# Mutating a nanobody against a Streptomyces helix-turn-helix regulator

The target was a helix-turn-helix transcriptional regulator from Streptomyces.

Target sequence: MPRFRTLHPRSESDRLGTDTRSFWPLVCRVPTRRTPRPDWVLARRVALGHRLAQLRQAAELSQEELGNLAGLERRTIQRFEAGARDPRYSDLLLLAHALRVHVTDLLL

Starting nanobody, numbered sequentially rather than by an antibody scheme: ELQLVESGGGLVQAGGSLTVSCAASGRIFPNSLMGWSRQAPGKERELVAGIRLLDRTNYADTVKGRFTISRDNAKNTLYLQMNSLKPEDTAMYYCAAETLKSPFDSEDYWGQGTQVTVSG

Co-folded model of the target and the binder:
Amino acid sequence: MPRFRTLHPRSESDRLGTDTRSFWPLVCRVPTRRTPRPDWVLARRVALGHRLAQLRQAAELSQEELGNLAGLERRTIQRFEAGARDPRYSDLLLLAHALRVHVTDLLL
Amino acid sequence: ELQLVESGGGLVQAGGSLTVSCAASGRIFPNSLMGWSRQAPGKERELVAGIRLLDRTNYADTVKGRFTISRDNAKNTLYLQMNSLKPEDTAMYYCAAETLKSPFDSEDYWGQGTQVTVSG
């Protein structure tokens, strides 16, 4: 049987090299206040989260199911969708692969 | 285990139209890759049309503009509308799906096919 995938783009997942995902807490430092990210950047992060939720819902997947397919924990999906955490580029690749979209579909 | 069953094949005259359908025995998530392939006698199987999330579609050059893939997620059914049929479209038409299991694994499912015969 010919491989079905020749008409469909797909992404290749990288293997993660460590057990420690970067859950590095925000380091609490003696406050030297820095200018936060510009509002347009924060707005794009929120928009990315909303777009991720739209695509997940279009796929009829729960946050847990998407997490299982992407190799990410449900709470990580929840935080990405809320705009509470920046996805790494590798997270975007895993999410796009799981949803069978191009990574640019996540970026609007 | 997902099973795919094609139907709607038959004999049609050149220039005619036909719709083939593929019913799935279980739930198909909309993020599965689905599509149609065909195999004419003495030829290799070729991919004809595919559909994925957001109803994005792809077609083989030989069928563009004549064939339309679509799906009805509520009925777990995939369709191929074939218009302006030519004798060269005579083939066994197979439904296929690729479903992810993990970041590293997927499974392919194939139907048994439905015959489409186009007479001149």

Nothing was measured in a lab: every structure was computed, and every outcome was judged from the predicted interface.

## Proline for Asn31, tyrosine for Leu33, glutamate for Lys101

The first variant put proline in place of Asn31, tyrosine in place of Leu33 and glutamate in place of Lys101. Predicted affinity was far lower than at the start, with no reliable binding position. In CDR1, Asn31 had hydrogen-bonded to the backbone of target Ala98, and Leu33 had rested against target Arg100. Lys101 in CDR3 had only grazed target Leu69. A proline side chain cannot hydrogen-bond, one possible cause among the three changes.

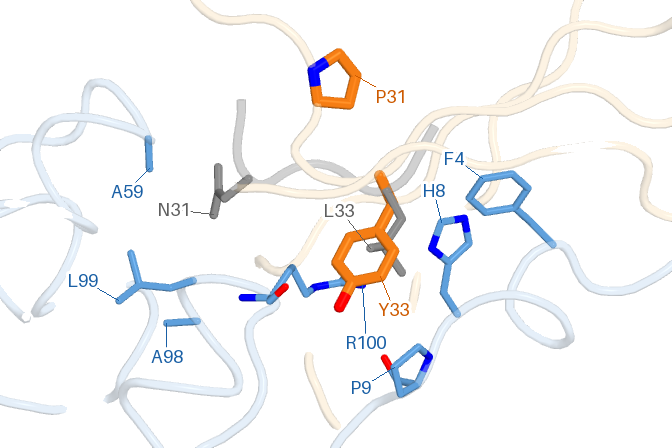
Pro31 and Tyr33 overlaid on the earlier pose near target Ala59, Ala98 and Arg100, with old side chains gray, new ones orange and target residues blue. Only one of the repeated predictions is pictured each time, with dashes for its possible hydrogen bonds; a bond that most other predictions lack is treated as absent in the text.

## Tryptophan for Leu33 and Gly35, asparagine for Arg52

Tryptophan in place of both Leu33 and Gly35, with asparagine in place of Arg52, was predicted to be strongly deleterious. No convincing complex formed. Gly35 had made no stable target contact, and Arg52 in CDR2 had just brushed target Arg100. Two bulky rings may have crowded that arginine or the nanobody's own fold.

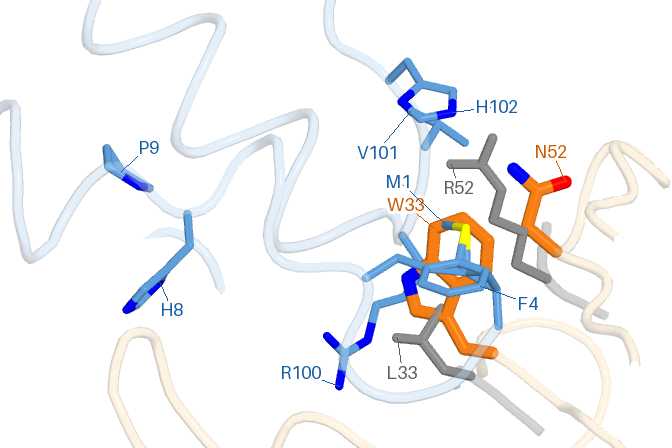
Trp33 and Asn52 near target Arg100, Val101 and His102.

## Isoleucine for Leu33, aspartate for Glu98, leucine for Asp108

With isoleucine in place of Leu33, aspartate in place of Glu98 and leucine in place of Asp108, predicted affinity was higher, and this variant became the current lead. Ile33 still lay against target Arg100. In CDR3, Asp98 kept the salt bridge to that arginine and added a backbone hydrogen bond, while Leu108 stayed off the interface. Binder Pro103 gained a backbone hydrogen bond to target His97, though binder Leu53 lost contact with target Leu99. The shorter acid may have let CDR3 settle closer, but its effect was not isolated.

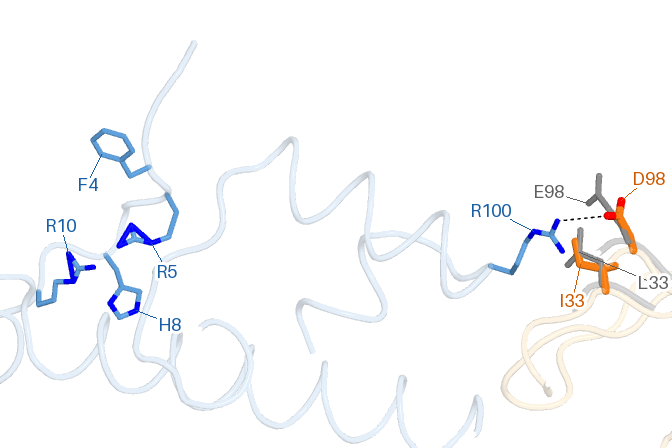
Asp98 and Ile33 with target Arg100, Phe4 and His8.

## Valine for Ile33

Valine in place of Ile33 lowered predicted affinity. Both residues touched target Arg100, so the contacts did not explain the loss. Valine is one carbon smaller and perhaps covered the arginine's aliphatic stem less fully.

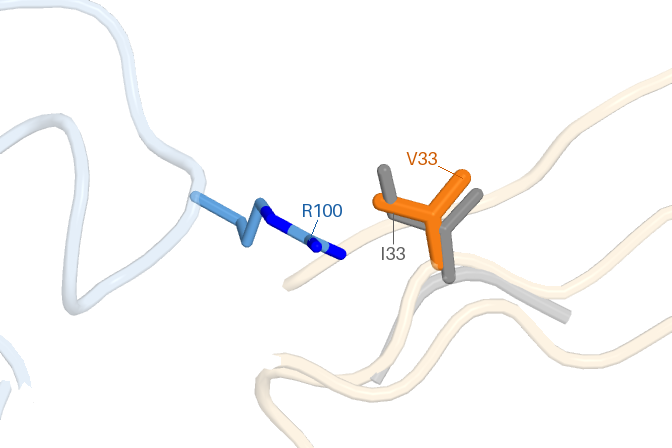
Valine in place of Ile33 beside target Arg100.

## Aspartate for Ser32, isoleucine for Arg52, tyrosine for Ser106

A variant with aspartate in place of Ser32, isoleucine in place of Arg52 and tyrosine in place of Ser106 was predicted to bind far more weakly, and its placement was uncertain. The original residues, one from each CDR, had all skimmed target Arg100. Changes in charge and bulk may have disturbed the loops around it.

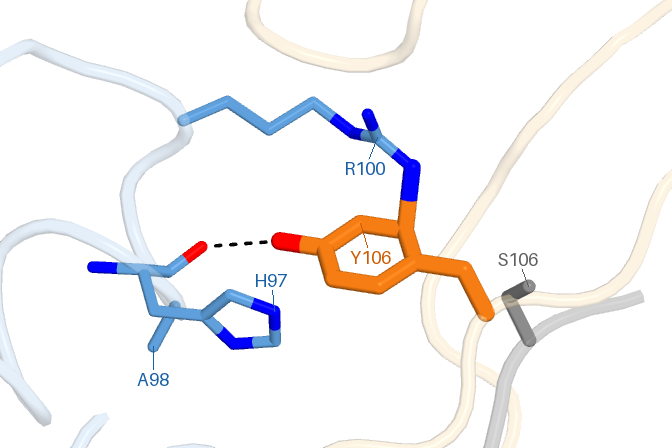
Tyrosine in place of Ser106 near target His97, Ala98 and Arg100.

## Aspartate for Pro30

Aspartate in place of Pro30 gave far lower predicted affinity and no dependable pose. This CDR1 proline had sat against target Ala58, Ala59 and Glu60, where a helix ends. Aspartate probably suited the spot poorly because it brought negative charge toward the glutamate and removed a rigid, nonpolar ring.

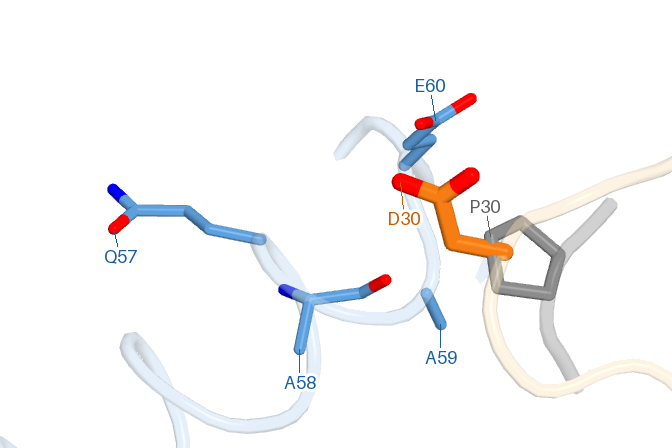
Aspartate in place of Pro30, overlaid on the earlier pose beside target Ala58, Ala59 and Glu60.

## Phenylalanine for Asn31, aspartate for Ser32, glutamine for Arg52

Phenylalanine in place of Asn31, aspartate in place of Ser32 and glutamine in place of Arg52 were together predicted to be highly deleterious. The nanobody found no clear position. Asn31 had fitted against target Ala59 and Leu99 while bonding to the Ala98 backbone. Phenylalanine needs more room and lacks the amide, although the other mutations may also have contributed.

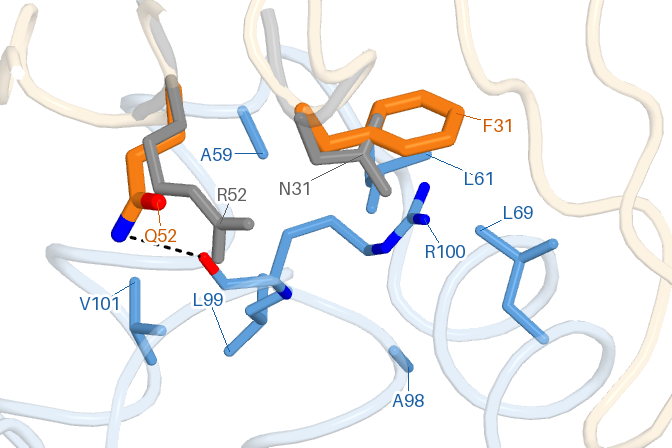
Phe31 and Gln52 near target Ala59, Ala98, Leu99 and Arg100.

## Tryptophan for Pro30, aspartate for Arg52 and Leu100

Tryptophan in place of Pro30 came with aspartate in place of both Arg52 and Leu100. Predicted affinity fell sharply, leaving no trustworthy complex. Binder Leu100 in CDR3 had nestled against target Leu69, Ala98 and Arg100. Burying a charge on that largely nonpolar surface could have been costly, as could the bulk at binder position 30.

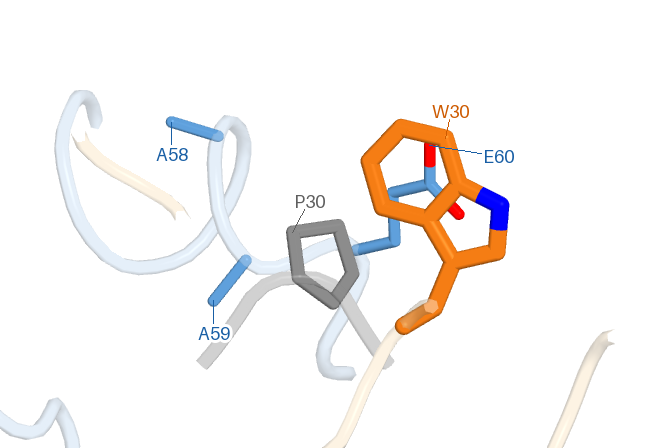
Tryptophan in place of Pro30, overlaid on the earlier pose beside target Ala58, Ala59 and Glu60.

## Glutamate for Arg52, tryptophan for Asp98, valine for Pro103

With glutamate in place of Arg52, tryptophan in place of Asp98 and valine in place of Pro103, the nanobody was predicted to bind much more weakly and could not be placed reliably. The mutations removed the acid paired with target Arg100, reversed a nearby charge and replaced a proline that had met target Leu69 and His97. Any of these could have mattered.

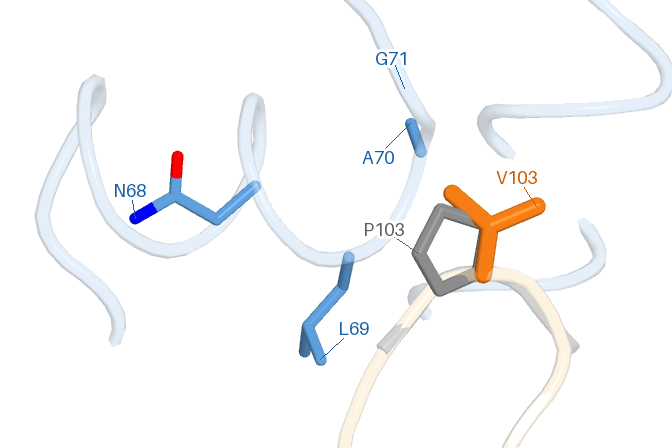
Valine in place of Pro103 near target Leu69, Ala70 and Gly71.

## Alanine for Pro30 and Asn31, glutamate for Asp98

Alanine in place of both Pro30 and Asn31, plus glutamate in place of Asp98, made predicted affinity much lower. Ala30 reached only target Ala59, and Ala31 only target Leu99, losing the hydrogen bond to Ala98. Glu98 kept the salt bridge to target Arg100 but not the backbone hydrogen bond. Binder Arg27 switched from target Glu60 to Glu65. Thinner packing and lost hydrogen bonds plausibly added up.

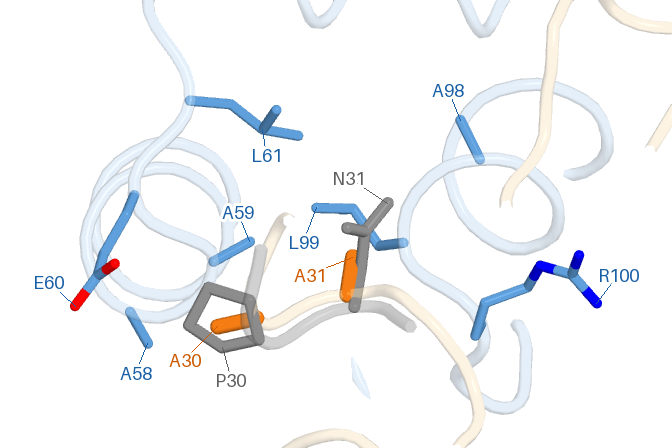
Ala30 and Ala31 near target Ala59, Glu60, Ala98 and Leu99.

## Leucine for Met34, isoleucine for Thr99, glutamate for Asp105

Leucine in place of Met34, isoleucine in place of Thr99 and glutamate in place of the binder's Asp105 were predicted to be beneficial as a set, and all entered the current lead. Position 34 in CDR1 and position 105 in CDR3 had no lasting target contact before or after, and position 99 still only grazed target Arg100. Binder Arg56 came near target Arg51, a normally unfavorable pairing of like charges. The contacts did not account for the gain.

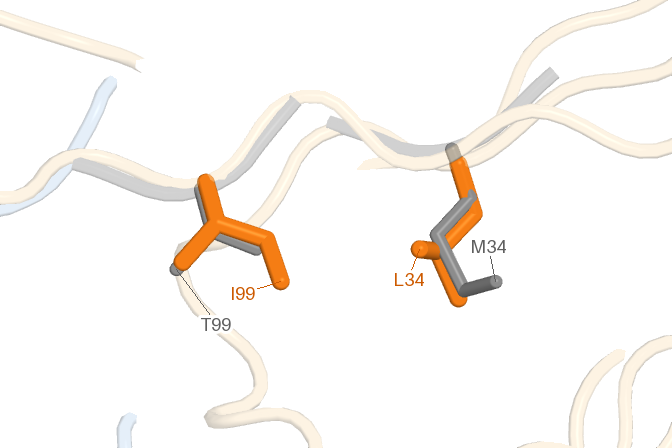
Isoleucine in place of Thr99 and leucine in place of Met34, with no target residue close enough to draw.

## Threonine for Asn58

Threonine in place of Asn58 was predicted to be about neutral and was not kept. Neither side chain at this CDR2 position engaged the target consistently.

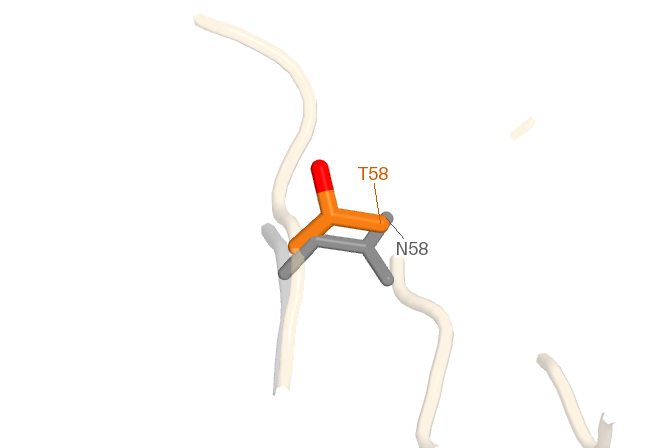
Threonine in place of Asn58, with no target residue nearby.

## Asparagine for Pro30, aspartate for Asn31, tryptophan for Leu54

Asparagine in place of Pro30, aspartate in place of Asn31 and tryptophan in place of Leu54 left predicted affinity far lower and the pose unresolved. Pro30 had touched target Ala59 and Glu60, and Leu54 in CDR2 had met target Leu55. Unlike asparagine, a charged aspartate side chain cannot donate a hydrogen bond, so the link to target Ala98 may have suffered along with the packing.

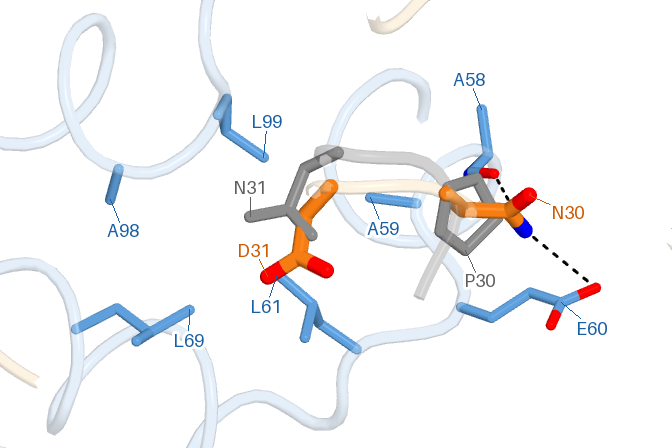
Asp31 and Asn30 near target Ala59, Glu60, Ala98 and Leu99.

## Leucine for Ile33, methionine for Leu34, phenylalanine for Leu53

Two reversions, leucine in place of Ile33 and methionine in place of Leu34, accompanied phenylalanine in place of Leu53. The variant was predicted to bind far more weakly. In CDR2, Phe53 kept leucine's contacts with target Ala58, Ala59 and Val101 and added Leu55 and Leu99. Binder Leu33 still met target Arg100, and Met34 remained out of contact. The broader packing did not explain the loss, which could have come from the ring, the reversions or both.

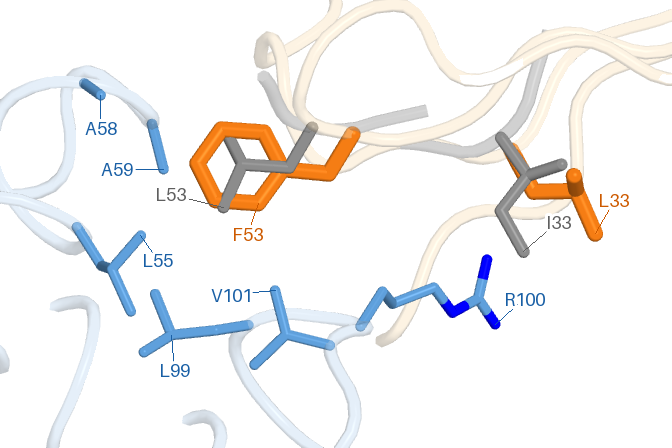
Phe53 and Leu33 with target Leu55, Ala59, Leu99, Arg100 and Val101.

## Proline for Phe29

Proline in place of Phe29 raised predicted affinity and was carried into the current lead. Phe29 in CDR1 had leaned on target Glu60 and Leu61, whereas proline made no steady contact. The benefit was therefore probably indirect, perhaps from stiffening the loop that presented Pro30 and Asn31.

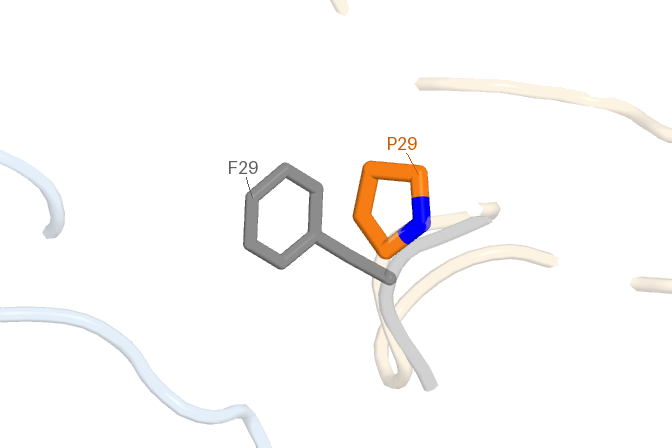
Proline in place of Phe29 in the superposed binders, with no target residue close enough to draw.

## Tryptophan for Asp98

Tryptophan in place of Asp98 was predicted to be deleterious. The backbone hydrogen bond to target Arg100 survived, but the salt bridge disappeared, suggesting that the negative charge itself contributed.

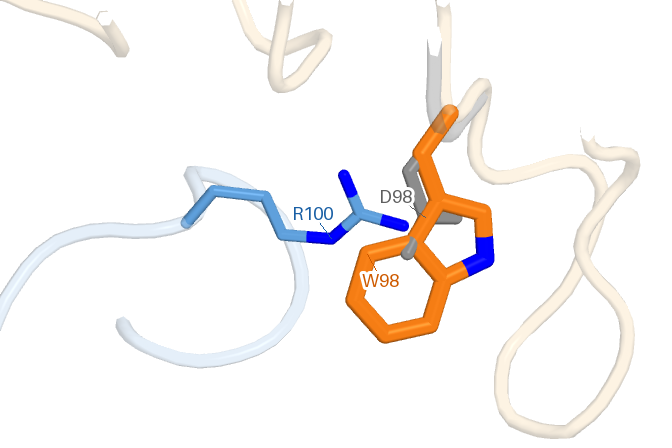
Tryptophan in place of Asp98 beside target Arg100.

## The final design

The best design was the variant that introduced Pro29. It also carried Ile33, Leu34, Asp98, Ile99, Glu105 and Leu108, and was predicted to bind far more tightly than the start, with a confidently modelled interface.

Final sequence: ELQLVESGGGLVQAGGSLTVSCAASGRIPPNSILGWSRQAPGKERELVAGIRLLDRTNYADTVKGRFTISRDNAKNTLYLQMNSLKPEDTAMYYCAADILKSPFESELYWGQGTQVTVSG

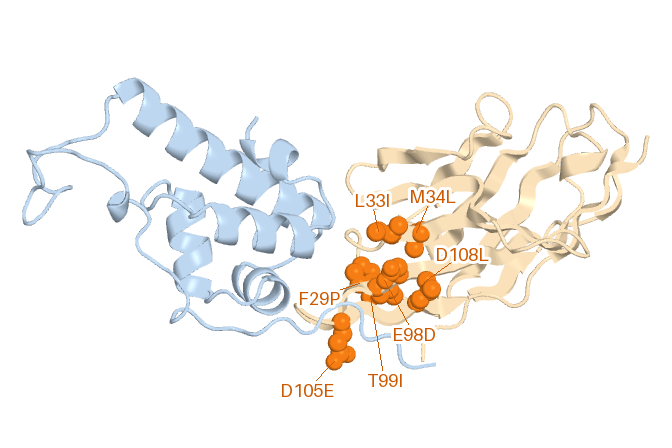
The final complex, with the target pale blue, the binder pale orange and side chains that differ from the start as orange spheres.

## What this target wants from a binder

The predictions favored surrounding target Arg100 with an acid at binder position 98 and aliphatic side chains at 33 and 100. Aspartate outperformed tryptophan at 98, and isoleucine outperformed valine at 33. Binder Arg52 hydrogen-bonded to that arginine's backbone in the final model. Every variant replacing it fared far worse, though always with other mutations.

In CDR1, the predictions favored proline at 29, proline at 30 against target Ala59 and Glu60, and asparagine at 31 bonding to the target Ala98 backbone. Binder Leu53 and Leu54 covered target Leu55, Ala58, Ala59 and Val101, while binder Leu100 and Pro103 met target Leu69 and His97. Binder Arg27 and Arg56 formed salt bridges with target Glu60 and Asp105, respectively, but were never mutated.

The clearest single change to avoid was aspartate at binder position 30. Combinations that replaced Asn31 or brought large aromatic rings into the interface were also disfavored, even when the ring touched more of the target.